# Nanobody mutations against inosine-5'-monophosphate dehydrogenase

Target, inosine-5'-monophosphate dehydrogenase from Planctomycetota (possibly a single domain): MDFQLSLSSESVGATQPDPPLATTPDEPLANVLGLLRAQKQAAVMICEGPQLVGIFTERDALKLLAAGSDLSAPVSSAMSTDLMTIAKDTTVGAAIRLMSEGGYRHLPVVDGDRSPSGVVAVRGIVHYLVEHFPDAVYTQSPSGDRPHAEREGA

Starting nanobody, numbered sequentially along the chain: DVQLVESGGGLVQPGGSLRLSCAASGRTSGLAYMGWFRQAPGKAREFVVAIDILGNTKDAVSLEGRFTISRDNAKNTVYLQINSLRPEDTAVYYCASDTVYDSSGVTKPDYYDYWGQGTLVTVSS

Here is the predicted structure of the unmutated complex.
């Protein structure tokens, strides 16, 4: 399939989004770190009832550890709230532009009722590109283009 | 939560122009779409134009390009430039926004979670 057509027509489901791993804002940071390690996922979604209110990422964990933070504190004290959520039918091309132009490293996916259904991460995008467009991946220089903003979860 | 405040409404002559502003405040991160609706007396609220965070726009076809939206993401503000104003453009203009990046349904009021209180545009004959 043509590269540009695939980006504009395929949904983010083709990138095999991480399954929803969720907890509540009251959850102690120590437990959330355990969830990240045990589930081998890049992010934990933080929900108040059905509403996504934040994410907690491996980058957030590194910041806490570097600062020597109190891990008995609730995850709400350290989670990322700068979120950009997407729908299941959001195209791969739109997701790539949100990540590259908006500086988002994770895009939570919601259903029609706004409940979390997954997370698209940069690794999933890269895997999709390598699997479906190896010529585009192997001929591109790894120069220059990186996100400038820290936006974890969205 | 998100607060939307419209400004720039007023009385204008037919054929004139007007620029409306909508400033978002509060939890403004992740505002995927911002748009404009209008409601004339005795009519349903109708879609005018929307812009997503990537700069893509969707216009109501019936307005024939007289309405132009732009977005300043750093200020969380959108602008509506209205040209060649006609008496039938008289309405309360509402700003709306949504946090989910989903292009389906953006012309429908039910898509948007956040609304301003509106600004009145009157085009005198």
């Amino acid at each position: 399939m043509d590269f540009q057509l695939s980006l504009s027509s395929e949904s983010v489901g083709a990138t095999q989004p991480d399954p929803p791993l969720a907890t509540t804002p009251d959850e102690p940071l120590a437990n959330v770190l355990g969830l990240l390690r045990a589930q081998k996922q890049a992010a934990v979604m933080i929900c108040e009832g059905p509403q996504l209110v934040g994410i907690f990422t491996e980058r957030d964990a590194l910041k806490l550890l570097a600062a020597g933070s109190d891990l008995s504190a609730p995850v709400s004290s350290a989670m990322s709230t700068d979120l950009m959520t997407i729908a299941k039918d959001t195209t791969v091309g739109a997701a790539i532009r949100l990540m590259s132009e908006g500086g988002y490293r994770h895009l939570p996916v919601v259903d029609g009722d706004r409940s979390p259904s997954g997370v698209v991460a940069v690794r999933g995008i890269v895997h999709y590109l390598v699997e479906h467009f190896p010529d585009a991946v192997y001929t591109q220089s790894p120069s220059g283009d990186r996100p400038h903003a820290e936006r974890e979860g969205a | 939560d998100v607060q939307l405040v419209e400004s720039g409404g007023g009385l204008v002559q037919p054929g004139g122009s007007l620029r409306l502003s909508c400033a978002a405040s509060g939890r403004t991160s992740g505002l995927a779409y911002m748009g404009w609706f209008r409601q004339a007396p005795g009519k349903a609220r109708e879609f005018v134009v929307a812009i997503d965070i990537l700069g893509n726009t969707k216009d109501a076809v019936s307005l024939e390009g007289r309405f132009t939206i732009s977005r300043d993401n750093a200020k969380n503000t959108v602008y509506l430039q209205i040209n060649s104003l006609r008496p039938e453009d008289t309405a309360v203009y509402y700003c709306a926004s949504d946090t989910v990046y989903d292009s389906s349904g953006v012309t429908k009021p039910d898509y948007y979670d956040y609304w301003g209180q509106g600004t009145l545009v009157t085009v005198s004959s």

All structures and binding effects described here were computed, and none has been tested experimentally.

Step 1. The CDR3 mutation p.Ser104Leu reduced predicted binding relative to the starting design, which served as the reference. Ser104 had only grazed target Asp89, and the variant could not be placed reliably. A greasy side chain may be unwelcome beside that carboxylate, but so faint a contact explained little.

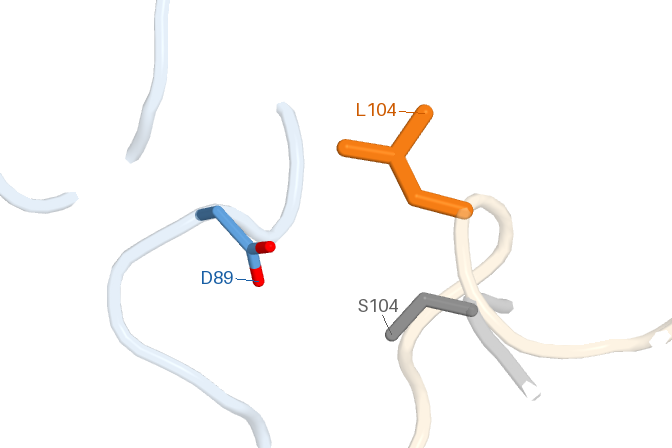
The p.Ser104Leu site near target Asp89, with the old side chain gray, the new one orange and target residues blue. In every panel, a dashed line is a polar contact in that particular model; only those that persist from model to model count as bonds in the text.

Step 2. With p.Leu54Ile in CDR2 and p.Asp98Asn in CDR3, the modelled interaction got weaker. Leu54 had rested on the target's helical Arg97 and Leu98, whereas Ile54 met Gly34, Leu35 and Ala38 in a different pose. Neutral Asn98 lost the salt bridge to target Arg114 and found no lasting partner. Either mutation could have caused the move.

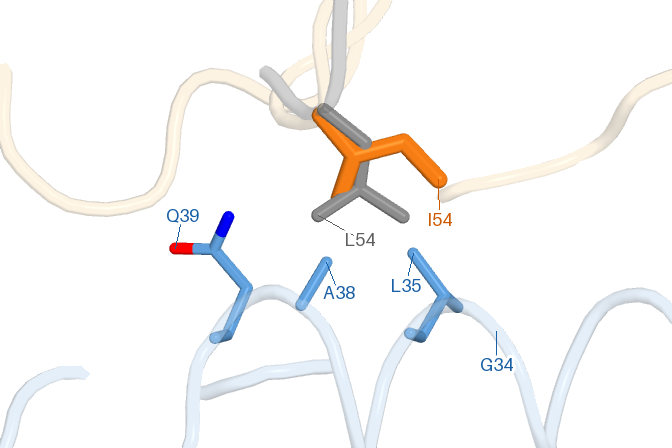
The p.Leu54Ile site with target Gly34, Leu35, Ala38 and Gln39, the old binder laid onto the new pose.

Step 3. In CDR3, p.Tyr101Leu had a large negative predicted effect. Tyr101 had packed against target Ile86 and Leu98 while its backbone hydrogen-bonded to Thr90 and to the backbone of Thr85. The leucine variant had no dependable pose, suggesting that a broad, flat ring was needed to fill this hydrophobic site and steady the loop.

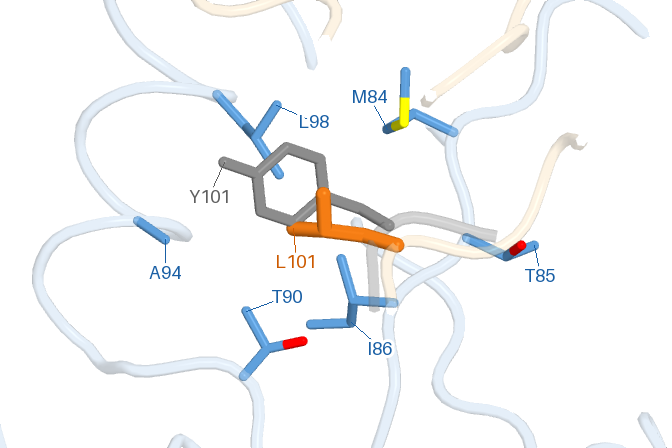
The p.Tyr101Leu variant on the earlier pose, with target Met84, Thr85, Ile86, Thr90, Ala94 and Leu98.

Step 4. Predicted binding fell sharply with the CDR2 pair p.Ile53Leu and p.Leu54Lys. The original residues had covered target Met84, Arg97 and Leu98, and no convincing arrangement replaced this. Lysine may have been repelled by Arg97, although the altered branching at position 53 could also have mattered.

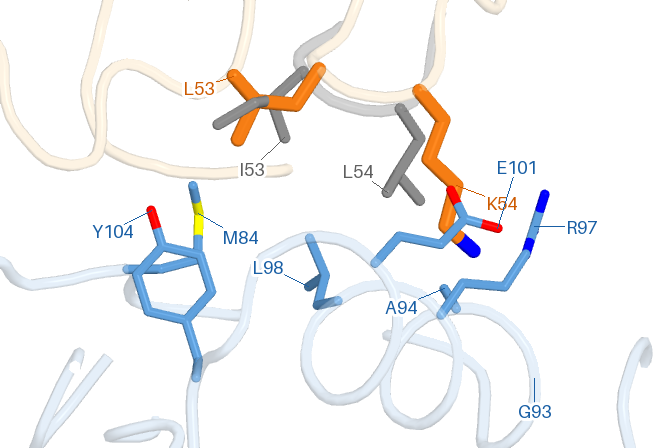
The p.Ile53Leu and p.Leu54Lys variant on the earlier pose, near target Met84, Arg97, Leu98 and Glu101.

Step 5. The predicted effect of p.Thr99Ala in CDR3 was negative, and the variant's placement was uncertain. Thr99 had bonded to target Thr85 through its backbone, which alanine also has, so that contact did not explain the loss. The polar side chain may have helped to position the loop.

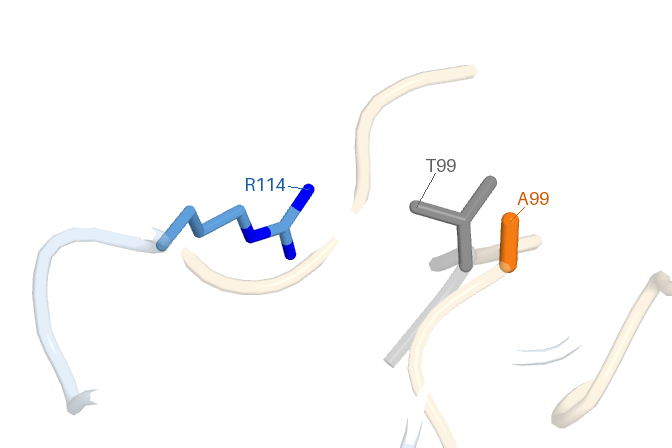
The p.Thr99Ala site beside target Arg114.

Step 6. Combining p.Asp98Trp and p.Val100Ile in CDR3 made the modelled interaction much weaker. Asp98 had paired with target Arg114, and Val100 had nestled against Ile86, Val110 and Arg114. Both replacements were larger, so crowding was plausible, but without a trustworthy pose neither could be singled out.

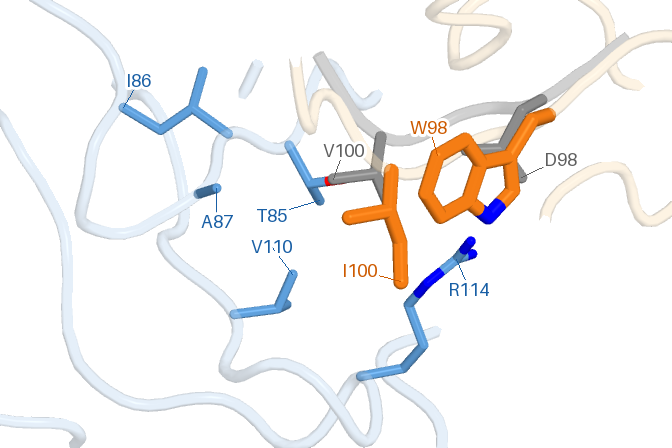
The p.Asp98Trp and p.Val100Ile variant on the earlier pose, with target Thr85, Ile86, Ala87, Val110 and Arg114.

Step 7. Together, p.Asp102Lys and p.Ser104His in CDR3 greatly reduced predicted binding. Asp102 had leaned on target Ala87 close to the like charge of Asp89, which Ser104 also brushed. Lysine might have been expected to relieve that repulsion, yet no reliable complex emerged. The contacts left this unexplained.

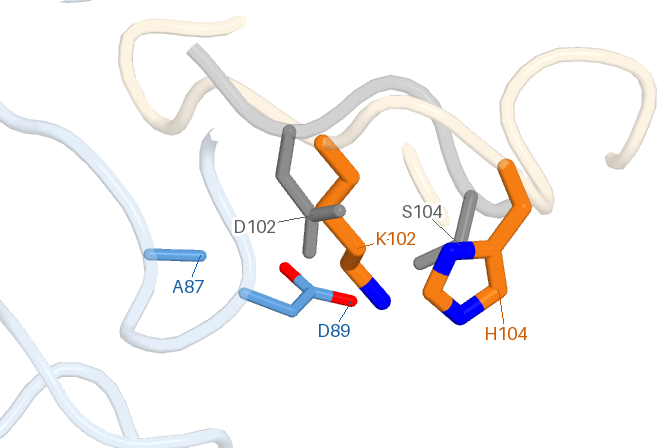
The p.Asp102Lys and p.Ser104His variant on the earlier pose, with target Ala87 and Asp89.

Step 8. The CDR3 mutation p.Tyr111Glu improved predicted binding, and the variant became the reference. Tyr111 had made a backbone hydrogen bond to target Arg114, which Glu111 hardly reached. Elsewhere, binder Val100 gained packing on target Ala87 and binder Tyr101 formed a main-chain bond with it, while binder Thr99 lost its bond to Thr85. With no new salt bridge, the benefit may have come from the loop resettling or from longer-range attraction to Arg114.

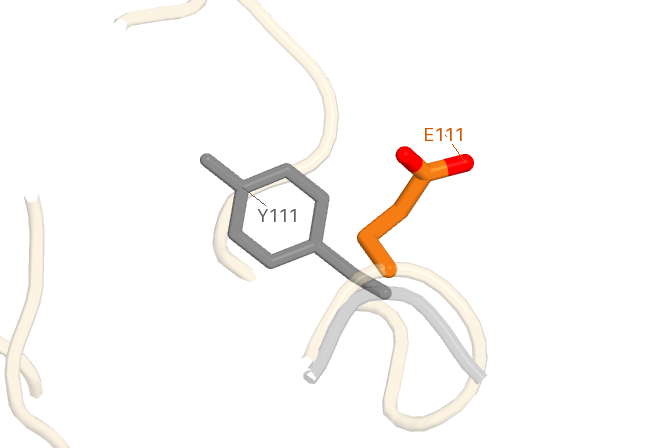
The p.Tyr111Glu site, with no target residue close enough to be drawn.

Step 9. The modelled interaction got stronger with p.Ser29Gly in CDR1 and p.Asp98Leu in CDR3, and both joined Glu111 in the reference. Ser29 had bonded to the backbone of target Thr81 and packed on Asp82. Gly29, perhaps through added flexibility, instead made a backbone hydrogen bond to target Tyr104. Leu98 gave up the salt bridge and only skimmed Arg114. That bridge was therefore dispensable here, though neither mutation could be credited alone.

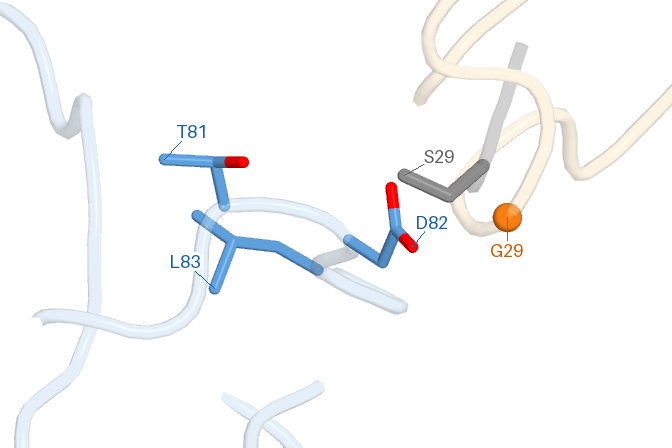
The p.Ser29Gly site with target Thr81, Asp82 and Leu83.

Step 10. Predicted binding was essentially unchanged by p.Thr99Asn with p.Val100Arg, and the reference was kept. In it, Thr99 once more bonded through its backbone to target Thr85 and also hydrogen-bonded to Arg114; Asn99 retained only the former. Arg100 kept valine's packing on target Val110 and Arg114, left Ile86 and Ala87, and bonded to the backbones of Asp111 and Gly112. These bonds, with new contacts elsewhere to target Asp82 and Ala94, may have offset the losses and the repulsion from Arg114.

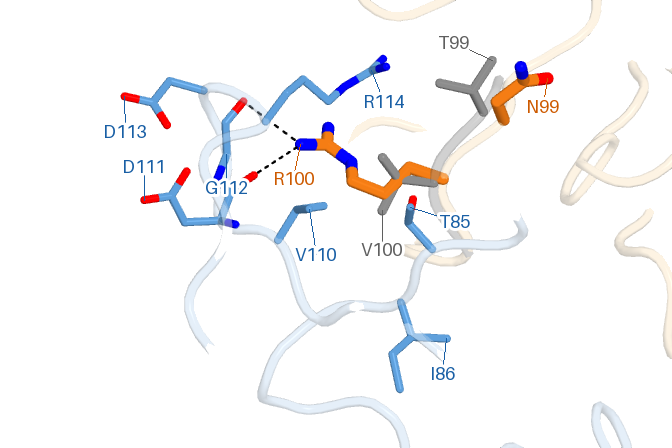
The p.Thr99Asn and p.Val100Arg sites with target Thr85, Ile86 and Val110 through Arg114.

Step 11. On its own, p.Leu54Gly had a strongly negative predicted effect. It removed the side chain lying across target Arg97 and Leu98, and the nanobody no longer took up a well-defined position. Along with steps 2 and 4, this suggested that the helix favored leucine's particular hydrophobic shape.

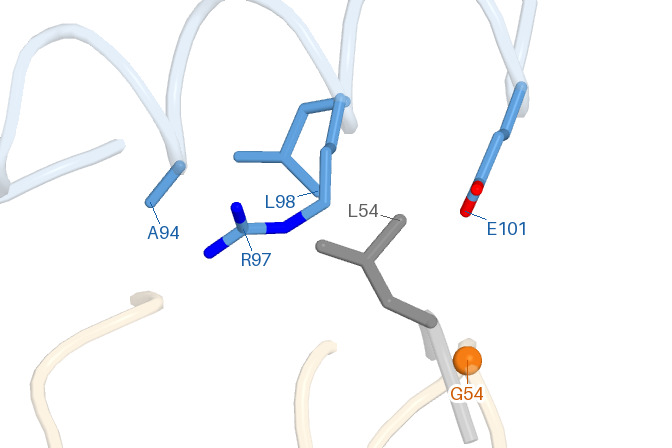
The p.Leu54Gly site with target Ala94, Arg97, Leu98 and Glu101.

Step 12. In CDR2, p.Asn56Tyr strengthened the modelled interaction and was carried into the reference. Asn56 had scarcely met target Arg97, whereas Tyr56 packed against Arg97 and Glu101 and hydrogen-bonded to Glu101. Binder Tyr101 also gained contact with target Ala94. Tyrosine probably suited this charged helix face because its ring can cover long side chains while its hydroxyl engages a carboxylate.

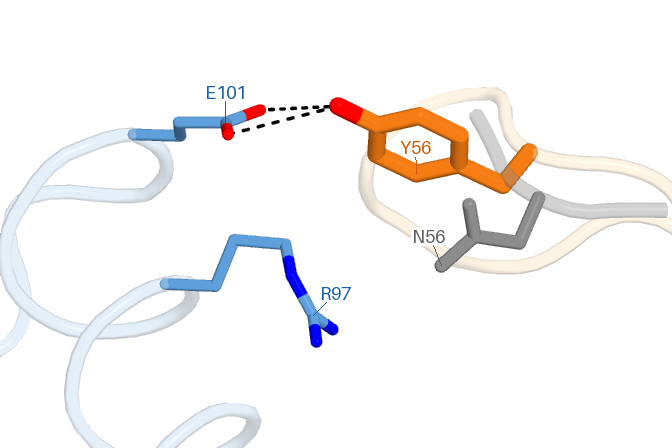
The p.Asn56Tyr site with target Arg97 and Glu101.

Step 13. Pairing p.Val100Thr with p.Tyr101Phe reduced predicted binding substantially. Thr100 gained a hydrogen bond to target Thr85 and stayed on Ile86 and Ala87, but lost Val110 and Arg114. Phe101 kept both backbone bonds and the packing on target Met84 and Leu98, but lost Ala94. Thinner packing at two adjacent positions was a possible cause.

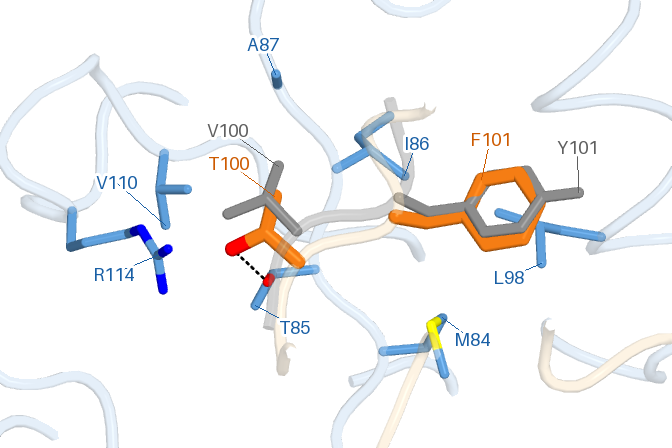
The p.Val100Thr and p.Tyr101Phe sites with target Met84 through Ala87, Leu98, Val110 and Arg114.

Step 14. For p.Val100Thr with p.Val106Ala, the predicted effect was negative. Binder position 106 had no stable target contact in either form. Thr100 hydrogen-bonded to target Thr85 and Arg114 but no longer packed on Val110 or Arg114. Binder Thr99 and Tyr101 gained main-chain pairing with target Thr85 and Ala87, respectively, while binder Tyr56 lost its bond to Glu101. The new polar contacts apparently did not cover the losses.

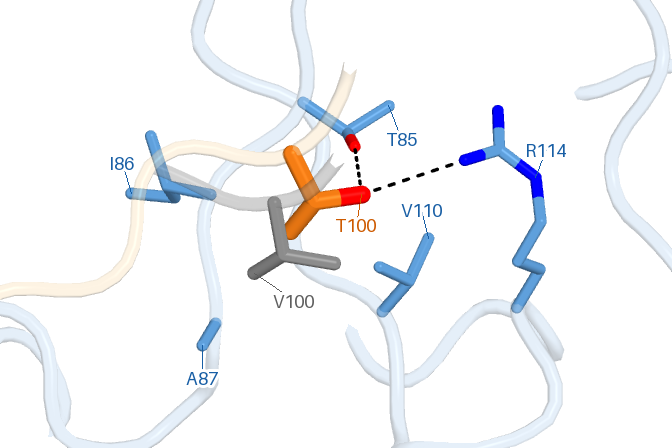
The p.Val100Thr site with target Thr85, Ile86, Ala87, Val110 and Arg114.

Step 15. Alone, p.Val100Thr weakened the modelled interaction. Thr100 bonded to target Thr85 and kept Ile86, Ala87 and Val110, but lost the packing on Arg114, while binder Tyr101 added contacts with Ile86 and Ala87. Threonine is shaped much like valine, so the likely cost lay in placing a hydroxyl in a largely nonpolar site.

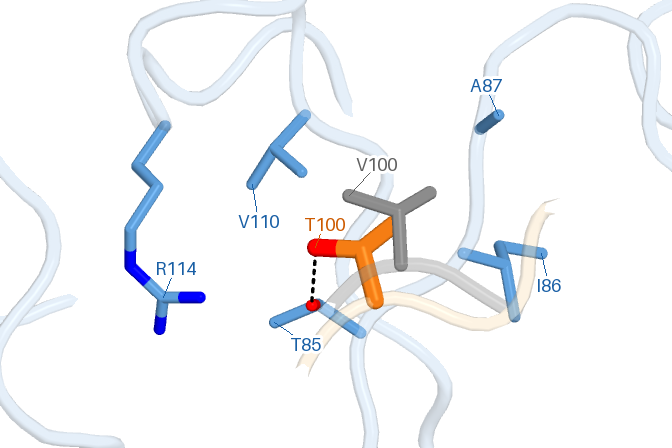
The p.Val100Thr side chains among target Thr85, Ile86, Ala87, Val110 and Arg114.

Step 16. Predicted binding was reduced by p.Val100Thr with p.Asp110Gly. Neither residue at binder position 110 held a target contact, and Thr100 again traded packing on target Val110 and Arg114 for a bond to Thr85. Binder Arg27 reached target Thr81, but binder Glu111 lost a backbone bond to Arg114 that it had by then acquired. Threonine alone could have accounted for the decline.

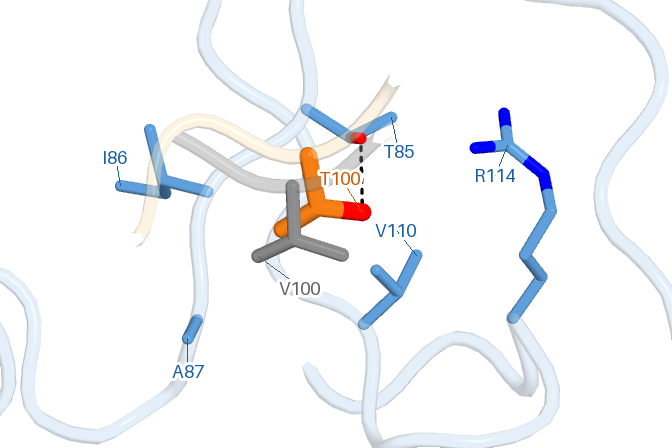
Position 100 in the p.Val100Thr variant, with target Thr85, Ile86, Ala87, Val110 and Arg114.

Step 17. By itself, p.Tyr101Phe left predicted binding about the same, and the reference stood. Phe101 preserved the backbone bonds to target Thr85 and Thr90 and the packing on Ala94 and Leu98, losing only Met84. Set against leucine in step 3, this suggested that the ring mattered more than the hydroxyl. The large drop in step 13 seemed to require both mutations together.

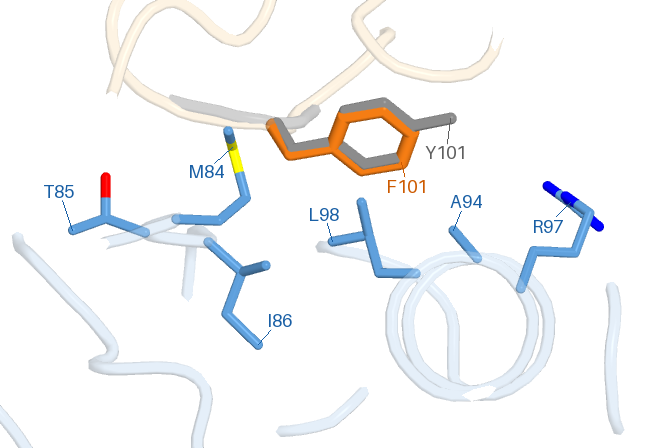
The p.Tyr101Phe site with target Met84, Thr85, Ile86, Ala94, Arg97 and Leu98.

The best design was the reference from step 12, carrying p.Ser29Gly, p.Asn56Tyr, p.Asp98Leu and p.Tyr111Glu. Its predicted binding was greatly improved over the start, with moderate confidence in the modelled interface.

Final nanobody: DVQLVESGGGLVQPGGSLRLSCAASGRTGGLAYMGWFRQAPGKAREFVVAIDILGYTKDAVSLEGRFTISRDNAKNTVYLQINSLRPEDTAVYYCASLTVYDSSGVTKPDEYDYWGQGTLVTVSS

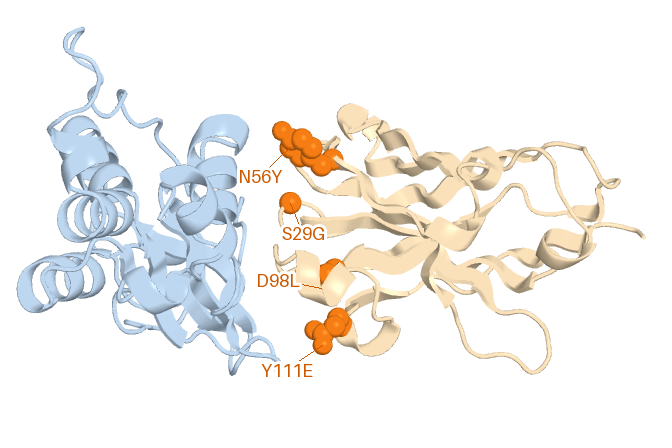
The whole final complex, with the target pale blue, the binder pale orange and the side chains that differ from the start as orange spheres.

The predictions favored a CDR3 that followed the target's Met84 to Thr90 loop through backbone hydrogen bonds. They called for an aromatic ring at binder position 101, against target Ala94 and Leu98, and valine at 100, against Ile86, Ala87, Val110 and Arg114. Arginine at 100 was tolerated alongside Asn99. On the target helix, they favored binder Leu54 over Arg97 and Leu98, with Tyr56 extending to Glu101. Binder Ala32 and Ile53 covered target Met84. Target Arg114 was engaged by binder Thr99, the Glu111 backbone and an Asp113 salt bridge, while Leu98 in place of a second acid was favored together with Gly29.

The predictions argued against glycine at binder position 54, alanine at 99, threonine at 100, and leucine at 101 or 104. They also disfavored Lys102 with His104 near target Asp89, Trp98 with Ile100, and both pairs that put isoleucine or lysine at 54. At position 100, an extra hydrogen bond did not appear to repay the loss of hydrophobic packing.